Engineer: The target is the head-tail connector protein: MVTLEELKGYLQIPDSVTTYDVKLNFILGGAIEKVRNYCGRHFTRATTTERIKLRGGFGFLTNTPLVSISSVIDDFGNTVTASIIDESTGQIEVPFLTNRYYKFIYDGGMAEEDIPSDLKLAIMQLSEFMYNNQPGIQQFSISGYSTKTQVNESGIPQVVSSVLNSYKHVRMWG

The starting nanobody, numbered sequentially like the target, is: QVQLQESGGGLVQPGGSLRLSCAASGTDALLLLMGWYRQAPGKERELVASITFRGNTNYAESVEGRFTISRDNVKNTLYLQMNSLKPEDTAMYYCRDNLLDSWGQGTQVTVSS

Computed backbone of the complex, before any changes:
């Protein structure tokens, strides 16, 4: 999604300076996980295994946009056929009524080259925010960045969450 | 790893001035997220001033208007200019690389008549 080299470029750290790499990788990994949890999406193109409960033969997969379904297996090991209804929401169906669990093996997420620049920037901004809010600084942290930043109930700055809201997975209540 | 060494402390009369320096060495330290801290005898270490990698500065209320944090990225040195010193400024002063959580050994500032 975002590489260490991209984060270092955002922070104006030359690639040849590796002193901060371990710390920055840790922060970057935490920021990516926070974005994934906030949006309910993995974003990264991958073969994904997901067990979901269908309702009336319909369901939603989380690693969107969907590319293809490789297999769908019930709890007894039987294969079933499913169709993609909507790639962007992750909606799928089977050609029969069912309210049971099925294991989906599928390809989903964005290719590396297709990851939007505003999403990458949001991840880097969140990484910078997370660093600036470390213990000992936050006690009277009145730096122009961290002290004045409004955060939502997930602890994400409002300027970051405003971008992320357009990427949230449309989840059916379950 | 980064190694930090403070200098410029000493004994000064009330109303005097000192300039603390913090030299970074040992690796390619960039002084991106830096702070000056102080610890008076019997008290907890407290942040005095900070400078972010964007260059934004921040000060404790007790020193605002009297102290100025700055850095020189060519010399790889952090500074604290302390003016109008008071006896309550007496403390061991430390610089810290906040990104790496690395501390110097400290330099003593004593303000007394």

Analyst: All structures and outcomes here are computed predictions, not measurements.

Engineer: Do Asp28Ile and Ala29Gly, in CDR1, make the nanobody a better binder?

Analyst: No, a worse one by prediction, so the start remains the running best. Binder Asp28 rests against target Val17, and Ala29 grazes target Tyr20. The mutant cannot be placed reliably, so its contacts offer no explanation, though glycine may loosen the loop.

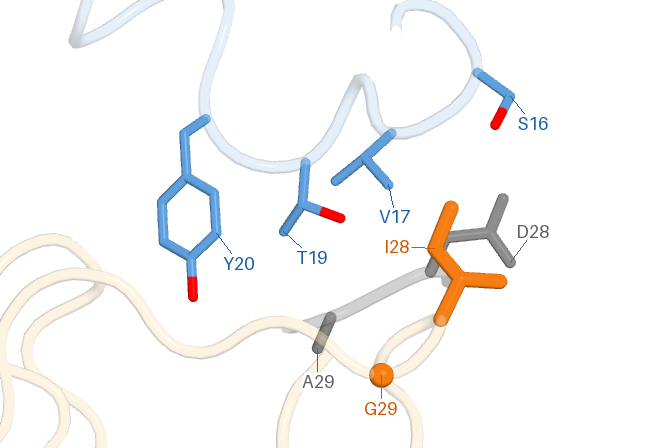
Asp28Ile and Ala29Gly near target Val17 and Tyr20, with old side chains gray, new ones orange and target residues blue. Throughout, dashed lines are the polar contacts of just the one model drawn; a bond that most other predictions lack is treated as absent in the text.

Engineer: Following Asn56Ile and Asn98Asp, how does binding compare with the running best?

Analyst: It is predicted to be comparable, and neither mutation is kept. Position 56 in CDR2 makes no lasting contact either way. In CDR3, Asp98 lies against target Ile137 just as the similarly shaped asparagine does.

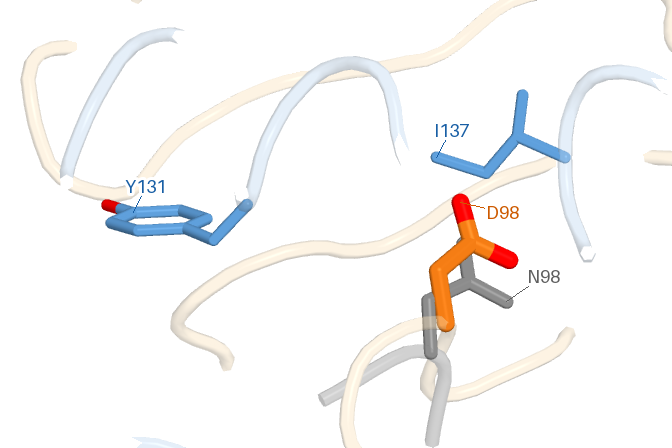
Asn98Asp with target Tyr131 and Ile137.

Engineer: Do Thr52Asn and Phe53Asn, in CDR2, render the binder less effective?

Analyst: No, more effective in the prediction, and both carry forward. Phe53 leans on target Leu11, whereas Asn53 hydrogen-bonds to target Glu128 and Tyr131 and sits against that tyrosine. Position 52 goes from no stable contact to brushing target Asn132 and Tyr145. Binder Leu32 gains contact with Tyr131 as Leu99 loses it. Amides probably suit this polar patch, though neither mutation is isolated.

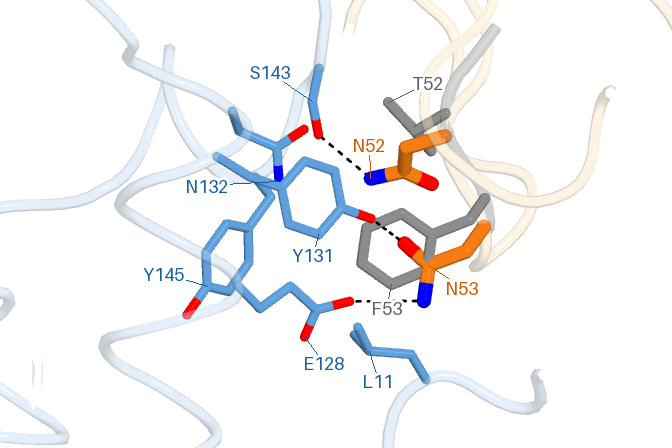
Phe53Asn and Thr52Asn with target Leu11, Glu128, Tyr131 and Asn132.

Engineer: Do Leu32Ala and Asn53Ile make it a better binder?

Analyst: No, predicted binding is worse, and both are dropped. Leu32 in CDR1 nestles among target Leu11, Ile13, Tyr20 and Tyr131. In a shifted pose, alanine packs against only Tyr20, although its backbone bonds to both tyrosines. Ile53 still meets Tyr131 but loses the asparagine's hydrogen bonds. Either reduced packing or those missing bonds could be responsible.

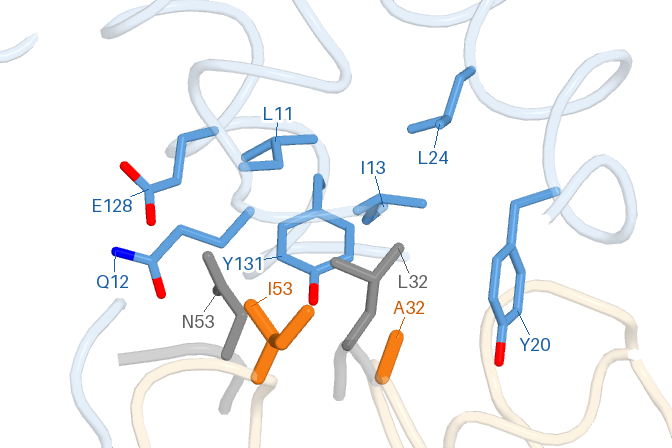
Leu32Ala and Asn53Ile with target Leu11, Ile13, Tyr20, Glu128 and Tyr131.

Engineer: After Asp28Ser and Tyr59Phe, how does it compare with the running best?

Analyst: It is predicted to bind better and becomes the running best. Asp28 skims target Val17 and Thr19, and serine only Thr19. Phe59 in CDR2 just reaches target Tyr145, while the tyrosine has no regular partner. These light contacts explain little, so the benefit may be indirect: binder Leu32 gains target Leu24, Asn52 bonds to target Asn132, and Asn53 to the backbone of target Leu11. Framework Leu47, however, loses target Ile142.

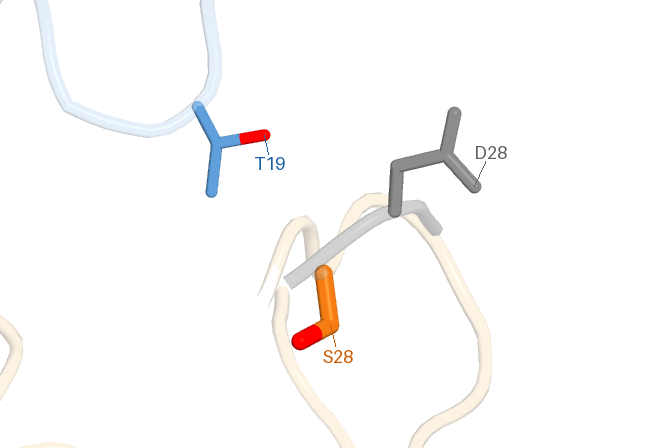
Asp28Ser beside target Thr19, with the old binder laid onto the new pose.

Engineer: Do Leu32Tyr and Arg96Gly make binding less effective?

Analyst: Yes, far less by prediction, and neither stays. Leu32 fits among target Ile13, Tyr20, Leu24 and Tyr131, while Arg96 in CDR3 only grazes target Ile137. No dependable pose emerges afterward. Tyrosine may crowd the leucine's site, or glycine may unsettle CDR3.

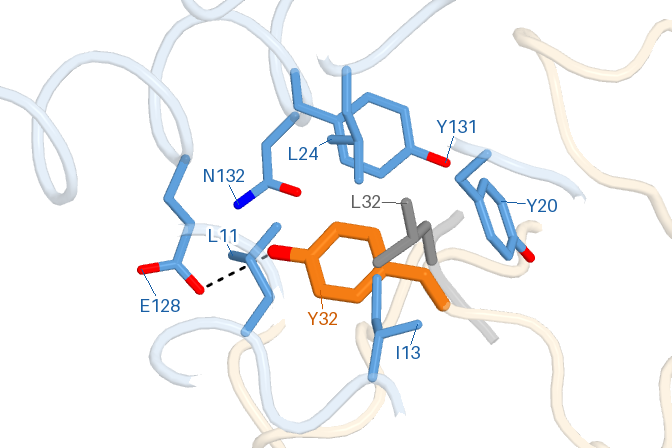
Leu32Tyr among target Ile13, Tyr20, Leu24 and Tyr131.

Engineer: Do Ser28Val, Leu32Gly and Leu33Thr give a better binder?

Analyst: No, a far worse one as modelled, so the running best stands. Ser28 lightly touches target Thr19, and Leu33 target Tyr131 and Asn132. The mutant has no convincing placement. Stripping away Leu32's hydrophobic packing is a plausible cause, but this step changes three CDR1 residues together.

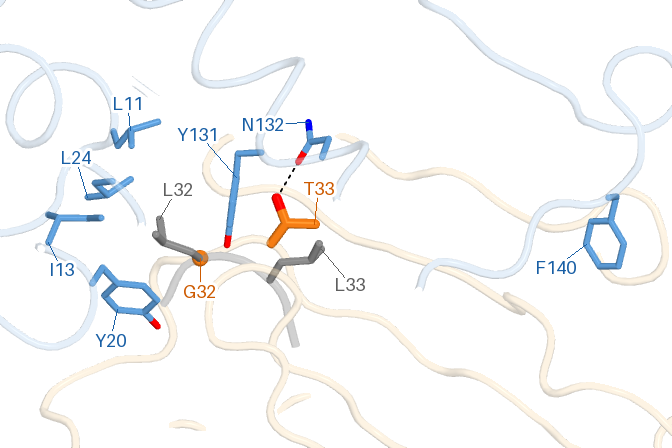
Leu32Gly and Leu33Thr with target Ile13, Tyr20, Tyr131 and Asn132.

Engineer: Following Leu30Phe, Asn58Arg and Asn98Val, how does binding compare?

Analyst: It is predicted to be better, and all three join the running best. The pose shifts. Where Leu30 merely brushes target Tyr20, Phe30 covers target Ile13, Pro14 and Val17 and makes a backbone hydrogen bond with Tyr20. In CDR2, position 58 leaves target Tyr145, and the arginine bonds to target Asn133 and the Asn132 backbone while lying against Ile137. Position 98 trades a faint touch on target Gln134 for packing against Ile137. Better hydrophobic coverage and arginine's reach may both help.

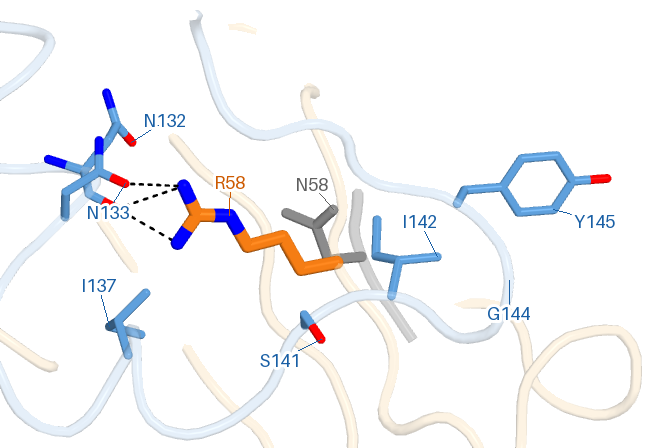
Asn58Arg with target Asn132, Asn133, Ile137 and Tyr145.

Engineer: Do Asn52Thr and Arg58Pro render the binder less effective?

Analyst: Yes, predicted binding weakens, and both are discarded. Thr52 only grazes target Asn132, which Asn52 hydrogen-bonds. Pro58 rests on target Phe140 and cannot donate the arginine's bonds. New bonds from binder Tyr37 and Arg96 to the target backbone apparently fail to compensate.

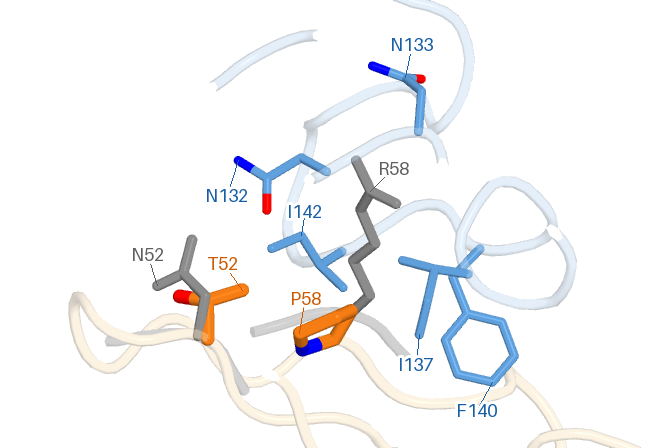
Arg58Pro and Asn52Thr with target Asn132, Asn133, Ile137 and Phe140.

Engineer: Do Ser50Thr, Asn52Phe and Arg58Lys, all in CDR2, make a better binder?

Analyst: No, it is expected to bind worse, and none is kept. In a shifted pose, positions 50 and 58 move from target Ile137 to Phe140, and Phe52 lies against target Asn132 and Ser143. The bonds to target Asn132 and Asn133 vanish, and binder Phe30 and Leu32 lose contacts. Lysine preserves the charge, suggesting that charge alone does not hold this arrangement.

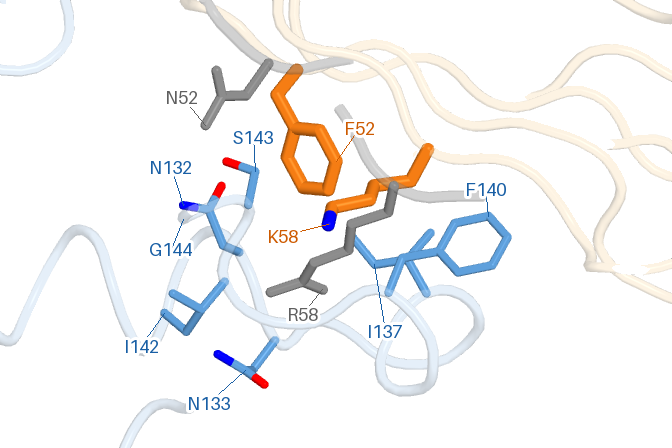
Arg58Lys and Asn52Phe with target Asn132, Asn133, Phe140 and Ser143.

Engineer: With Asn53Phe and Arg54Leu, how does it compare with the running best?

Analyst: Its predicted binding is far worse, so neither carries forward. Asn53 bonds to target Tyr131 and the Leu11 backbone. Arg54 bonds to the backbone of target Tyr10 and forms a salt bridge with Glu128. Hydrophobic side chains can supply none of these links, which may be why no reliable pose appears.

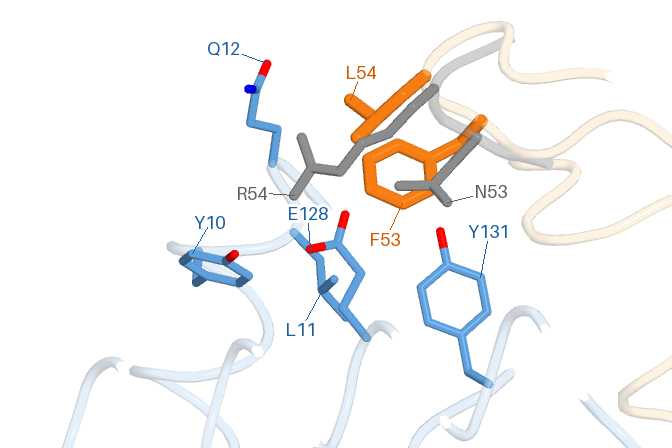
Asn53Phe and Arg54Leu with target Tyr10, Leu11, Glu128 and Tyr131.

Engineer: Do Phe30Arg and Asn53Phe leave the binder less effective?

Analyst: Yes, far less as computed, and both are rejected. The mutant's placement is uncertain. Arginine would bring charge to the nonpolar target patch of Ile13, Pro14 and Val17, while position 53 again forfeits its hydrogen bonds. The starting design docks with Phe53, so that residue alone need not prevent a pose.

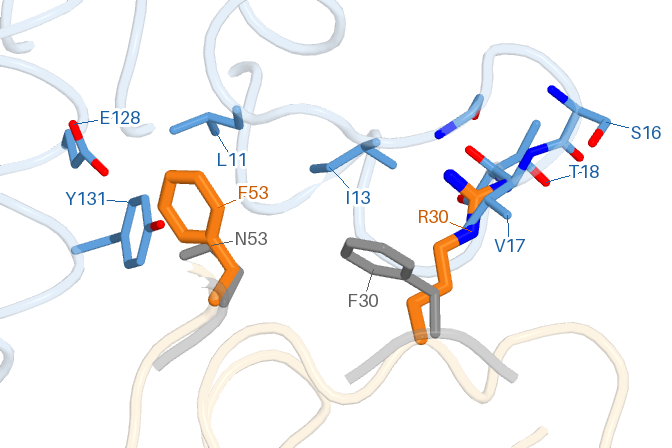
Phe30Arg and Asn53Phe laid onto the earlier pose, near target Ile13, Pro14, Val17 and Tyr131.

Engineer: Do Leu31Met, Phe59Val and Asp97Gln improve the binder?

Analyst: No, predicted binding is worse, and the running best holds. Either residue at 31 just skims target Tyr20. Val59 loses the phenylalanine's light contact with target Ser141, Ile142 and Ser143. Gln97 in CDR3 keeps the aspartate's hydrogen bond to Tyr20 but not its packing. These modest losses identify no clear cause.

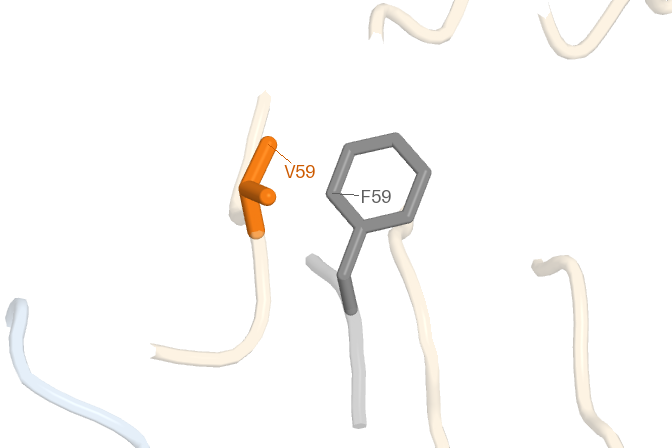
Phe59Val, with no target residue close enough to draw.

Engineer: Following Ser28Leu, Phe59Thr and Leu100Ser, how does binding compare?

Analyst: It is far worse in the prediction, and all three are dropped. Leu28 loses the hydrogen bond that Ser28 now makes to target Thr19, and Ser100 in CDR3 gives up the leucine's packing against target Thr19 and Tyr20. The pose moves, leaving Thr59 grazing target Leu97 and binder Phe30 off its hydrophobic patch. Losing both holds around Thr19 may release that side of the interface.

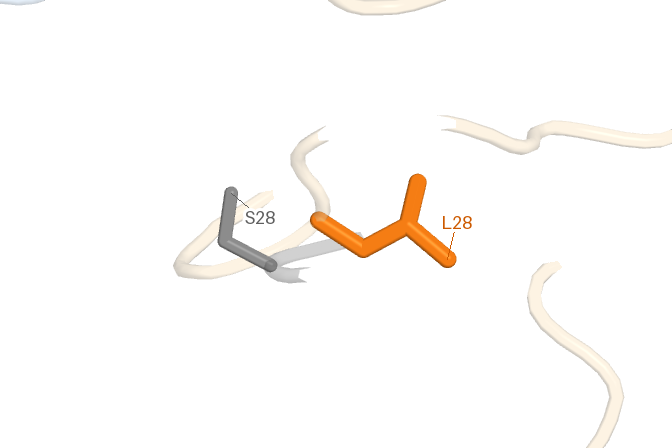
Ser28Leu, with the old binder laid onto the new pose and no target residue near enough to draw.

Engineer: Do Leu32Lys and Leu100Phe render it less effective?

Analyst: Yes, predicted binding is much poorer, with no trustworthy pose, and neither is kept. Lysine would put a charge where Leu32 sits among target Ile13, Tyr20 and Tyr131. Phenylalanine may also fit target Thr19 and Tyr20 less well than Leu100 does.

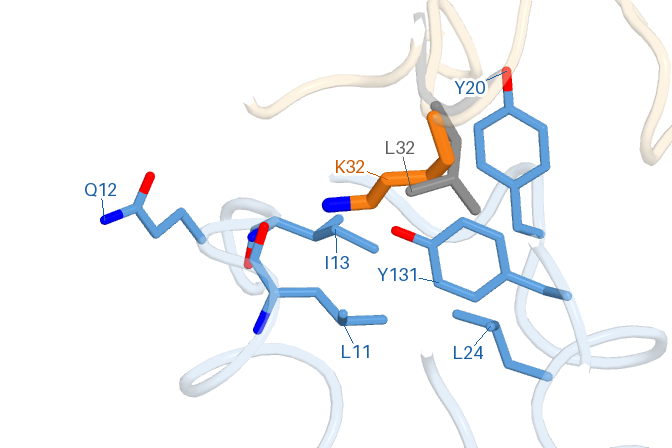
Leu32Lys laid onto the earlier pose, among target Ile13, Tyr20 and Tyr131.

Engineer: Which design is best overall?

Analyst: The one carrying Asp28Ser, Leu30Phe, Thr52Asn, Phe53Asn, Asn58Arg, Tyr59Phe and Asn98Val. It is predicted to bind far better than the start, with moderate confidence in its interface: QVQLQESGGGLVQPGGSLRLSCAASGTSAFLLLMGWYRQAPGKERELVASINNRGNTRFAESVEGRFTISRDNVKNTLYLQMNSLKPEDTAMYYCRDVLLDSWGQGTQVTVSS

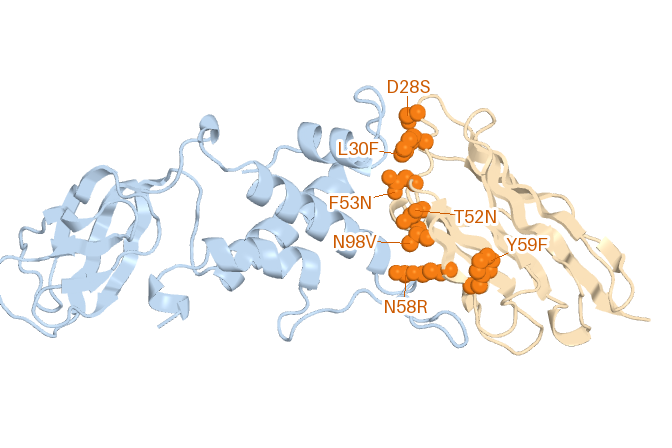
The final complex, with the target pale blue, the binder pale orange and side chains that differ from the start as orange spheres.

Engineer: What does this target want from a binder?

Analyst: The predictions favor hydrophobic packing alongside a polar CDR2. Binder Phe30 covers target Ile13, Pro14 and Val17, binder leucines 32, 99 and 100 gather around target Tyr20, and binder Leu33, Leu47 and Val98 meet target Ile137. In CDR2, they favor asparagines at 52 and 53 and arginines at 54 and 58, bonding to target Glu128, Tyr131, Asn132, Asn133 and nearby backbone. Binder Ser28 and Asp97 add hydrogen bonds to target Thr19 and Tyr20, respectively.

They disfavor shrinking, enlarging or charging Leu32, placing hydrophobic side chains at 28 or 52 to 54, and replacing Phe30, Arg58 or Leu100 with the residues tried. Every step combines mutations, so each single-position preference remains an inference.